A run of three prolines, in a loop of mostly small, greasy residues, is the most distinctive feature of this site. The target is a DUF4412 domain-containing protein, and the sequence modelled may be one domain of it. The binder is a 66-residue minibinder with three helices. The structures and outcomes described here all come from computed predictions, not from measurements, so whether any of these designs really binds is unknown.

Target sequence: MALATGIAPARADPRCARLGQPAYSAMRLTSAGGAPATAARVTLDGPRQRIEARGPGEGRLVTLITPEFHAVFLTSAQPAVALRLAPPPATAAPAPQDRREREERSRGQVTFIIELRGVSGQWHAVERNTCRRDGVLLEAWQWQPSPAGGLVLETRQSDIRLARPDPALFQLPAGFRLAEAPPAARP
Starting binder sequence: DEAVKKLYSIFFFFLSGGDFEGMRKVFKEFVKRHPDDDSDDFKRLAKYISSIFDYLDEFFDDFFDD

Predicted structure:
């Protein structure tokens, strides 16, 4: 829980964190609604995460999530400016009464499955997170209901390397200035 | 608000993959399908997300325009 004296770190990726919070890097592929996957290199160390994806031209798009700040920047940006991201609004809504969690186990892995009870009384899965026993995420699947139909969200991680990363990876590069988000109204 | 929770989950999914173009596309569709949502929480979150895209368009011209 966050404390008044400072920003208490949340887990950078909570999906497998109950099993462990290893320091690692991985190739992360994400896909929504059957679209081709987007690739990013992710690096995690406790409450800190770096997400590095292809940017325009020769640059890389980097998102940093740390207890001190969240920011996004393009490595090739001129001027060298990173956008500070505001913390998300507090939305700790209680789980629905018709929500339950179960586990499936296989060779060195645990899959956590979140199910919702539909209007017919039948349970259906809405989230699956497949974790190594050490807390590394391997796969995630999520279904988001919508009046226009559902959206399937998928994540897969490969090329997993357990290592304590260089702390500099979670800082802005030299020369970068941190800017606040622009106002909602735009010229 | 159920729409706010959905938008929040979608936002974090795309952020977790570094896919700001995908986030923009789904966000526009989501807002289009919820034109009457006047809740303060929904408007605040939508404004925040829109400001990220405005910043990217302004400072990284043609950011996702391949």
């Amino acid at each position: 829980m966050a404390l008044a004296t400072g920003i208490a770190p949340a887990r950078a990726d909570p999906r497998c964190a109950r099993l462990g919070q290893p320091a690692y890097s991985a190739m992360r592929l994400t896909s929504a609604g059957g679209a081709p996957a987007t690739a990013a290199r992710v690096t995690l160390d406790g409450p800190r995460q770096r997400i590095e994806a292809r940017g325009p031209g020769e640059g890389r798009l980097v998102t940093l999530i740390t207890p001190e700040f969240h920011a996004v920047f393009l490595t090739s940006a001129q001027p060298a400016v990173a956008l500070r991201l505001a913390p998300p609004p507090a939305t700790a809504a209680p789980a629905p009464q018709d929500r339950r969690e179960r586990e499936e186990r296989s060779r060195g892995q645990v899959t956590f499955i979140i199910e919702l009870r539909g209007v017919s009384g039948q349970w259906h899965a809405v989230e699956r997170n497949t974790c190594r026993r050490d807390g590394v995420l391997l796969e995630a699947w999520q279904w988001q209901p919508s009046p226009a139909g559902g959206l399937v969200l998928e994540t897969r991680q490969s090329d997993i390397r357990l290592a304590r990363p260089d702390p500099a990876l979670f800082q802005l590069p030299a020369g970068f200035r941190l800017a606040e988000a622009p106002p909602a109204a735009r010229p | 608000d159920e729409a706010v929770k959905k938008l929040y989950s979608i936002f974090f999914f795309f952020l977790s993959g570094g896919d700001f173009e995908g986030m923009r596309k789904v966000f526009k569709e989501f807002v289009k399908r919820h034109p009457d949502d006047d809740s303060d929480d929904f408007k605040r979150l939508a404004k925040y997300i829109s400001s990220i895209f405005d910043y990217l368009d302004e400072f990284f011209d043609d950011f996702f325009d391949d």

The prolines are the target's P87, P88 and P89. Beside them lie strands with hydrophobic residues such as L61, V72, L74, V81, L83 and L153, and polar ones such as T30, T38 and Q144. In the starting design, helix 1 of the binder lays Y8 and F12 on the prolines, F13 on T30, S31, L153 and E154, and F14 on A32. D19, in the loop after it, hydrogen-bonds to T38, and F20 of helix 2 packs on L61 and V72. Helix 3 brings Y48 to A86, and I52 and Y55 to L83. The tail places F60 on L74 and A77, and F63 on P56 and L61. This design is the first parent.

The first design carries K to F at position 6, F to L at position 14 and D to E at position 19. It is far inferior to the parent by the score, and the parent stays. In the parent, K6 packs on the target's P145 and hydrogen-bonds to its backbone, F14 packs on A32, and D19 bonds to T38. With all three changed, the model finds no placement it trusts. Phenylalanine cannot replace lysine's hydrogen bond, which may contribute, but the three mutations are not separated.

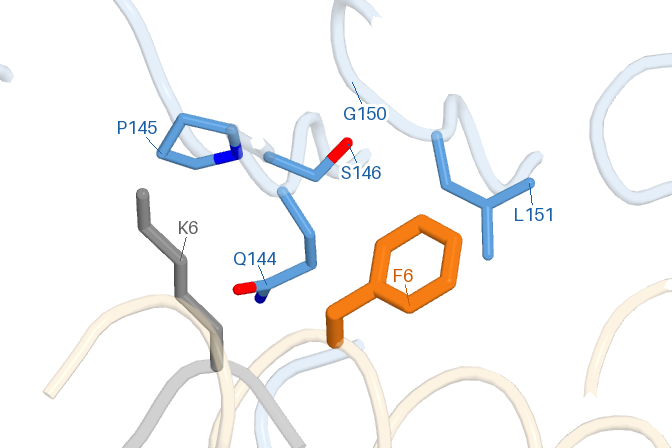
K to F at position 6, near the target's Q144, P145 and L151, with the old side chain in gray, the new one in orange and the target's residues in blue. Only one of the repeated predictions is pictured each time, with dashes for its possible hydrogen bonds; the text follows the consensus of the predictions, so the two can differ.

The next design combines F to L at position 13 with E to Y at position 58. It is predicted to weaken binding, so the parent is kept. L13 still reaches L153 and touches Q142, but loses T30, S31 and E154. Y58 does find partners, packing on P79, P183, A184 and R186, where E58 had no steady contact. The whole pose shifts, though, and the hydrogen bonds from D19 to T38 and from Y48 to the backbone of A86 disappear. Leucine's smaller, non-aromatic side chain probably covers less of the target at position 13.

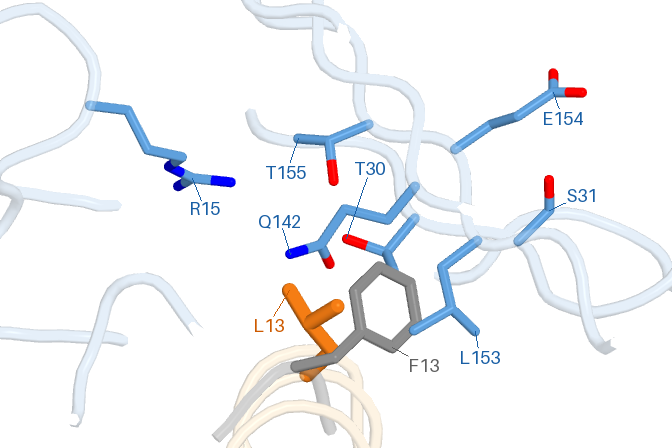
F to L at position 13, with the target's T30, S31, Q142, L153 and E154.

Then come K to R at position 6 and E to K at position 29. This design is superior by the score and becomes the new parent, carrying both mutations forward. R6 keeps the packing on P145 and the hydrogen bond to its backbone, and adds packing on Q144. Position 29 has no steady target contact before or after. F12 loses its packing on P88, so the interface does not gain everywhere. Arginine's larger side chain, still positively charged, plausibly helps at position 6, though K29 came with it.

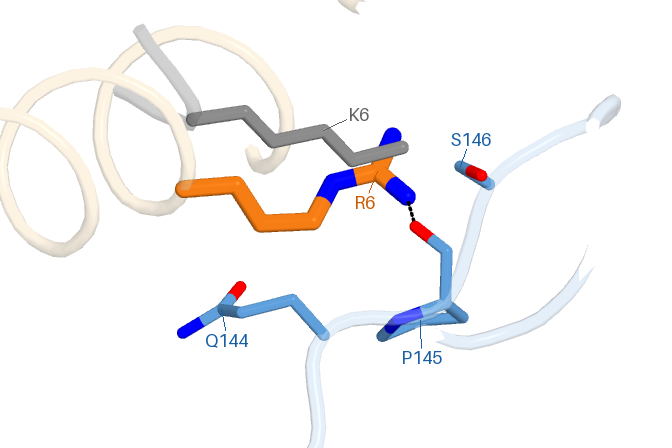
K to R at position 6, with the target's Q144, P145 and S146.

K to R at position 5 and L to M at position 45 are tried next, and together they are predicted to be tolerated: the design scores about level with the parent, which is retained. R5 gains packing on P96 and R99, where K5 had no steady contact. M45 stays on P89 and adds P88, D41 gains a hydrogen bond to T91, and F59 reaches L83. One likely offset is charge, since R5 sits close to the target's R99 and both are positive.

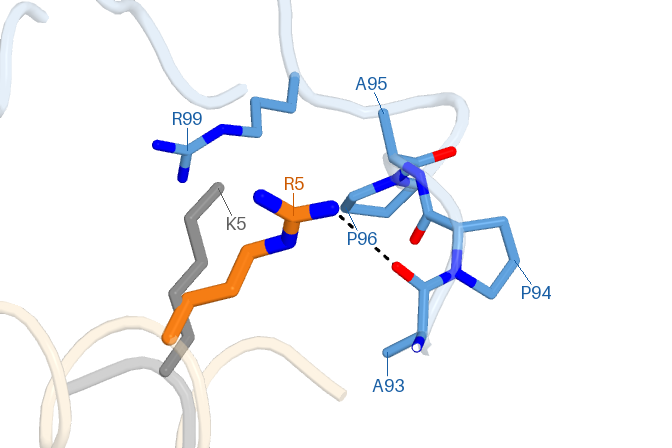
K to R at position 5, with the target's A93, P94, A95, P96 and R99.

The following design has S to R at position 9 and G to A at position 17. It is predicted to be strongly damaging, and the parent is unchanged. Both new residues make contact, R9 with Q144 and A17 with T30, in places where the parent only grazes the target. Elsewhere Y8 loses its hydrogen bond to the backbone of P89 and its packing on T91, and Y48 loses P87. Both mutations add bulk, which may disturb the close fit of helix 1, but the design does not show which one matters.

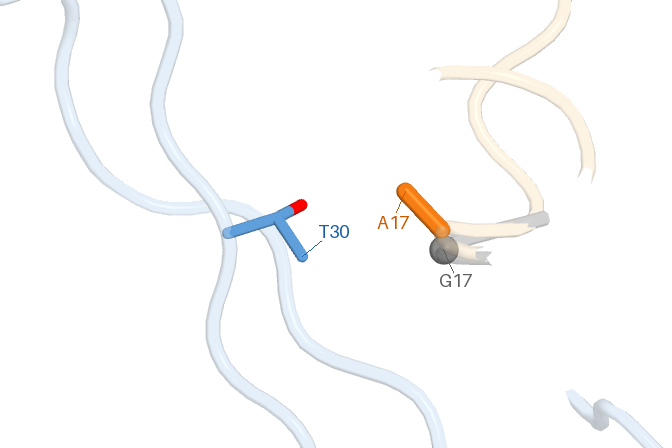
G to A at position 17, with the target's T30.

F to Y at position 11 and G to T at position 18 come together in the next design, which is computed to be highly unfavorable. The parent remains. F11 has no steady target contact in the parent, while G18 lies lightly against I51, A53 and L61. The mutated design yields no reliable pose. Threonine is larger than glycine and partly polar, so it may suit that hydrophobic spot poorly.

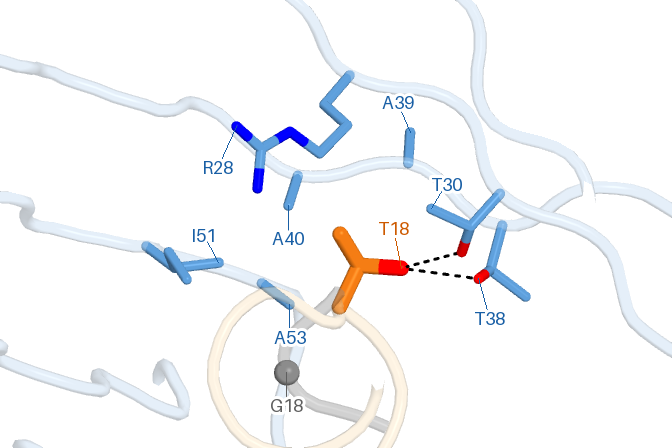
G to T at position 18, near the target's T38, A40, I51 and A53.

Helix 3 is changed next, with Y to H at position 48 and Y to F at position 55. The design is inferior by the score, and the parent holds. H48 keeps a hydrogen bond to the backbone of A86 and touches L85, but loses all three prolines. F55 packs on V81 and L83, without Y55's contacts to E180, A181 and P182 or its hydrogen bonds to the backbone of E180 and A181. Histidine's smaller, more polar ring is a plausible reason for the weaker hold on the prolines, though the share due to F55 is unknown.

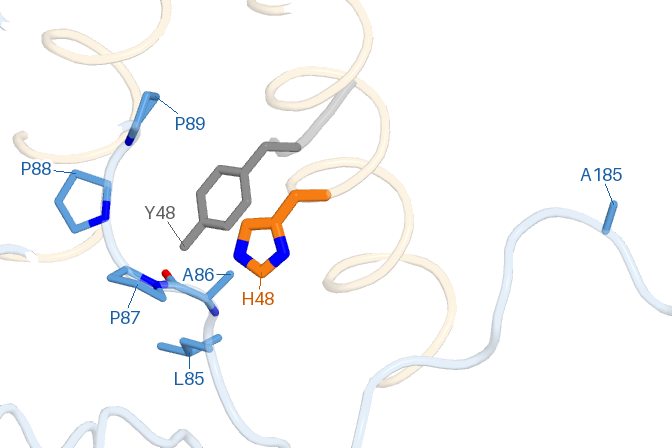
Y to H at position 48, with the target's L85, A86, P87, P88 and P89.

Another design pairs Y to Q at position 8 with F to H at position 13. It is predicted to be tolerated, with no real change in score, and it does not replace the parent. Q8 gives up P88 and the hydrogen bond to the backbone of P89, and only grazes T91. H13 stays on T30, L153 and E154 and gains a hydrogen bond to the backbone of S31. F12 and F14 also pick up contacts, with P14 and R15 and with L153. Histidine is both aromatic and polar, which may suit this mixed patch and help offset the loss at position 8.

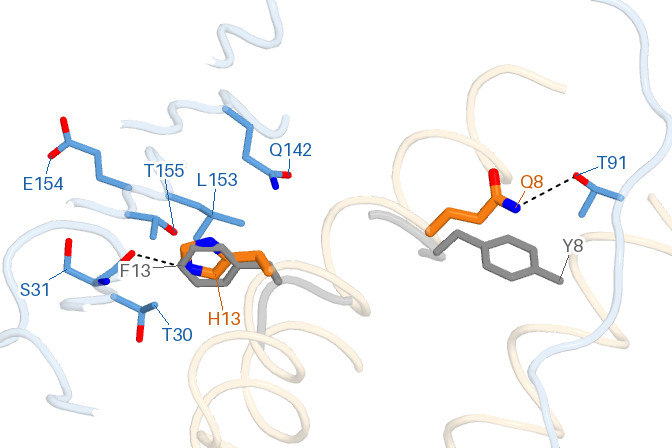
Y to Q at position 8 and F to H at position 13, with the target's T30, S31, T91, L153 and E154.

F to M at position 14 and Y to V at position 55 follow. Binding is predicted to be much weaker, and the parent stays in place. M14 has no steady contact, whereas F14 packs on A32. V55 still touches L83, A181 and P182 and adds A185, but it cannot make the hydrogen bonds of Y55. F13 also loses S31, and I52 loses L85. Losing the aromatic ring at position 14 is one possible cause, but the two mutations are not tested apart.

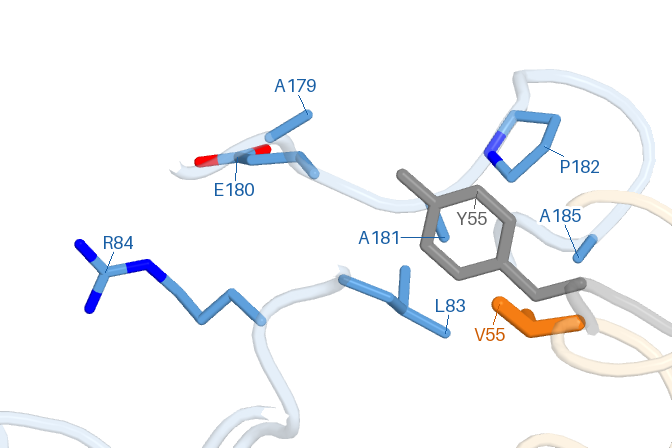
Y to V at position 55, with the target's L83, A179, E180, A181, P182 and A185.

The next pair is V to L at position 26 and F to H at position 59. By the score it is far inferior, and the parent is kept. In the parent, V26 lies lightly against L151, and F59 packs on V81 and A179. The mutated design has no dependable pose. Histidine is more polar than phenylalanine, a likely poor match for V81 and A179, though L26 may also contribute.

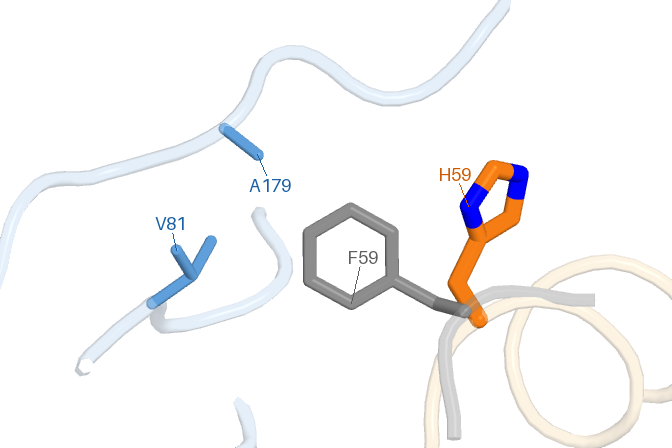
F to H at position 59, with the variant laid onto the earlier design's pose, near the target's V81 and A179.

Next are D to S at position 1 and F to R at position 60, a design computed to be very unfavorable. Nothing is carried forward. Position 1 touches nothing steadily in either version. F60 packs on L74 and A77, but R60 only brushes P56. The pose shifts, Y8 loses its contacts with P89 and T91, and Y48 loses P87. New contacts from H34 to P147 and from Y55 to the backbone of V81 do not make up for this. A positive charge probably fits badly where a greasy ring sat on L74 and A77.

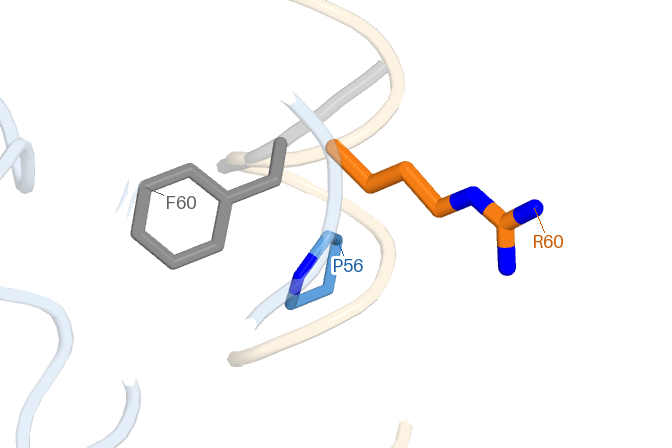
F to R at position 60, with the old binder laid onto the new pose, near the target's P56.

Three mutations come next: S to G at position 9, D to R at position 19 and F to W at position 59. They are predicted to be severely damaging together, and the parent survives. S9 only grazes Q142 and Q144, D19 hydrogen-bonds to T38, and F59 packs on V81 and A179. Again no pose is trustworthy. D19 to R reverses the charge beside T38, a possible reason, but the design cannot separate it from the larger ring at position 59 or the glycine in helix 1.

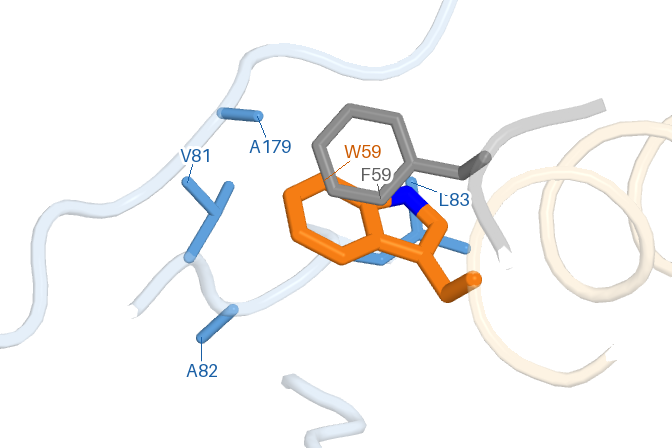
F to W at position 59, with the variant laid onto the earlier design's pose, near the target's V81, A82, L83 and A179.

S to A at position 16, R to E at position 33 and Y to R at position 55 make up the following design. It is predicted to be advantageous and becomes the new parent, so all three join R6 and K29. The hydrogen bond from position 16 to R28 survives, as expected, because the binder's backbone makes it. E33 grazes S146 where R33 grazed A148. R55 keeps L83 but gives up E180, A181 and P182 along with both hydrogen bonds, while F59 gains L83. On balance contacts are lost, so they do not explain the improvement.

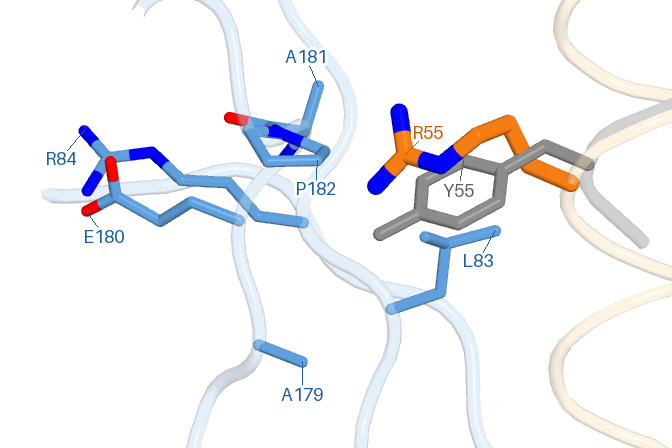
Y to R at position 55, with the target's L83, E180, A181 and P182.

R to V at position 6, E to Q at position 33 and F to W at position 63 are then tried on this parent. The result is far inferior by the score, and the parent stands. V6 holds P145 but loses Q144. Q33 packs on P147, as does F30, and W63 keeps P56 and L61 while adding L74. S9 even gains packing and a hydrogen bond with Q144. The shorter, uncharged valine may be the weak point, but the new contacts elsewhere leave the size of the loss largely unexplained.

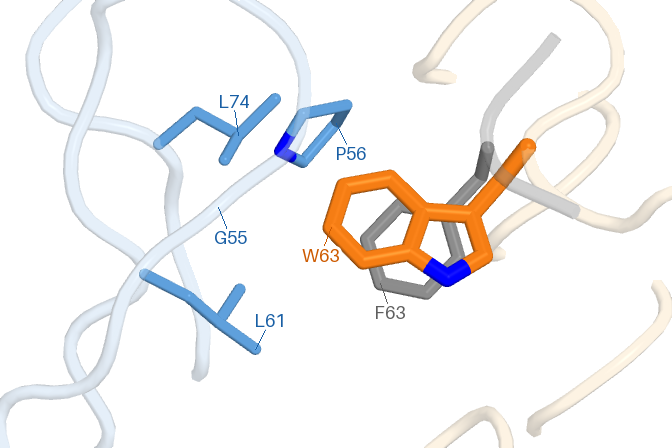
F to W at position 63, with the target's G55, P56, L61 and L74.

The next design joins F to Q at position 13 with Y to F at position 48. It is predicted to weaken binding greatly, and the parent is untouched. F13 packs on T30, S31, L153 and E154, while Y48 covers A86 and the three prolines and hydrogen-bonds to the backbone of A86. With both replaced, no pose is convincing. F48 keeps a ring but has no hydroxyl for that hydrogen bond, and Q13 has no ring at all, so either could plausibly contribute.

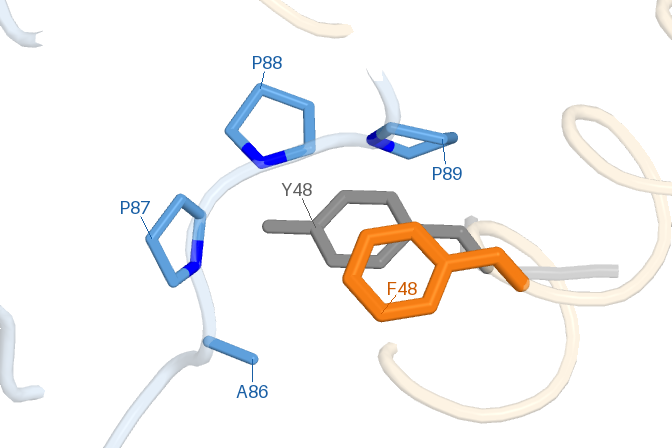
Y to F at position 48, with the variant laid onto the earlier design's pose, near the target's A86, P87, P88 and P89.

R to Q at position 6, F to D at position 12 and D to E at position 41 form another combination. It is predicted to be tolerated, scoring about the same as the parent, which is not replaced. Q6 keeps Q144 and P145 and hydrogen-bonds to the backbone of P145. D12 loses P88. E41 retains D41's hydrogen bond to T91, packs on it, and adds one to the backbone of A92. R55 also gains a hydrogen bond to the backbone of E180. The new polar contacts may offset the lost ring at position 12.

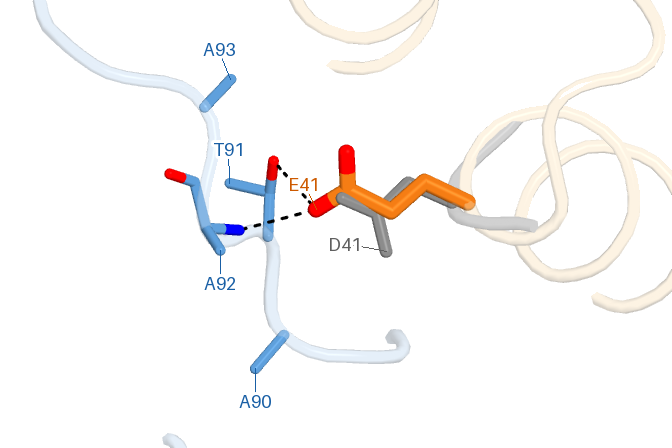
D to E at position 41, with the target's A90, T91, A92 and A93.

The best design is therefore the parent with R6, K29, A16, E33 and R55, and it is far superior to the starting design by the score.

Final binder sequence: DEAVKRLYSIFFFFLAGGDFEGMRKVFKKFVKEHPDDDSDDFKRLAKYISSIFDRLDEFFDDFFDD

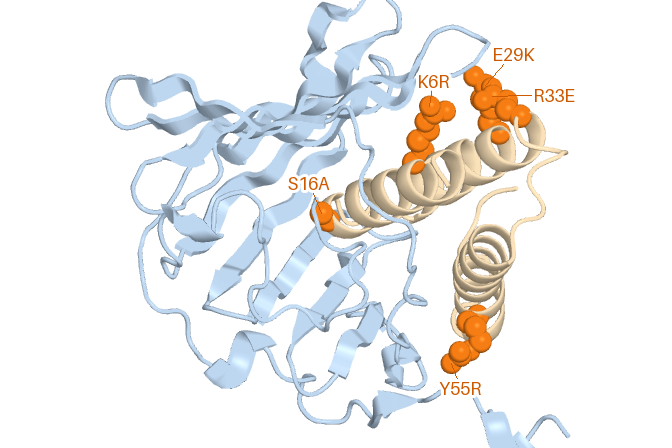
The whole final complex, with the target in pale blue, the binder in pale orange and the side chains that differ from the start as orange spheres.

What the predictions favor is a binder that meets the prolines and the strands with aromatic side chains and keeps a few well-placed polar groups. Position 48 appears to want tyrosine, whose ring covers A86 and P87 to P89 while its hydroxyl hydrogen-bonds to the backbone of A86; histidine and phenylalanine both appear in weaker designs. Position 13 favors an aromatic on T30 and L153: phenylalanine serves, histidine is tolerated, and leucine and glutamine come with losses. Phenylalanine is also the safer choice at 14 on A32, at 59 on V81, L83 and A179, and at 60 on L74, where arginine fares badly.

At position 6, a long polar side chain suits Q144 and P145. Arginine is in the best design and glutamine is tolerated, while phenylalanine and valine appear in much weaker ones. D19 is best left to bond with T38, and aspartate or glutamate can serve at 41 beside T91. Positions 8 and 12 look more forgiving, though each was changed only alongside other mutations. R55 belongs to a better combination, but its own share is unknown.

The things to avoid are bulk at the glycines at 17 and 18, changes at S9, and charge against the hydrophobic strands. Because every design changed at least two positions, these remain leanings, not proofs.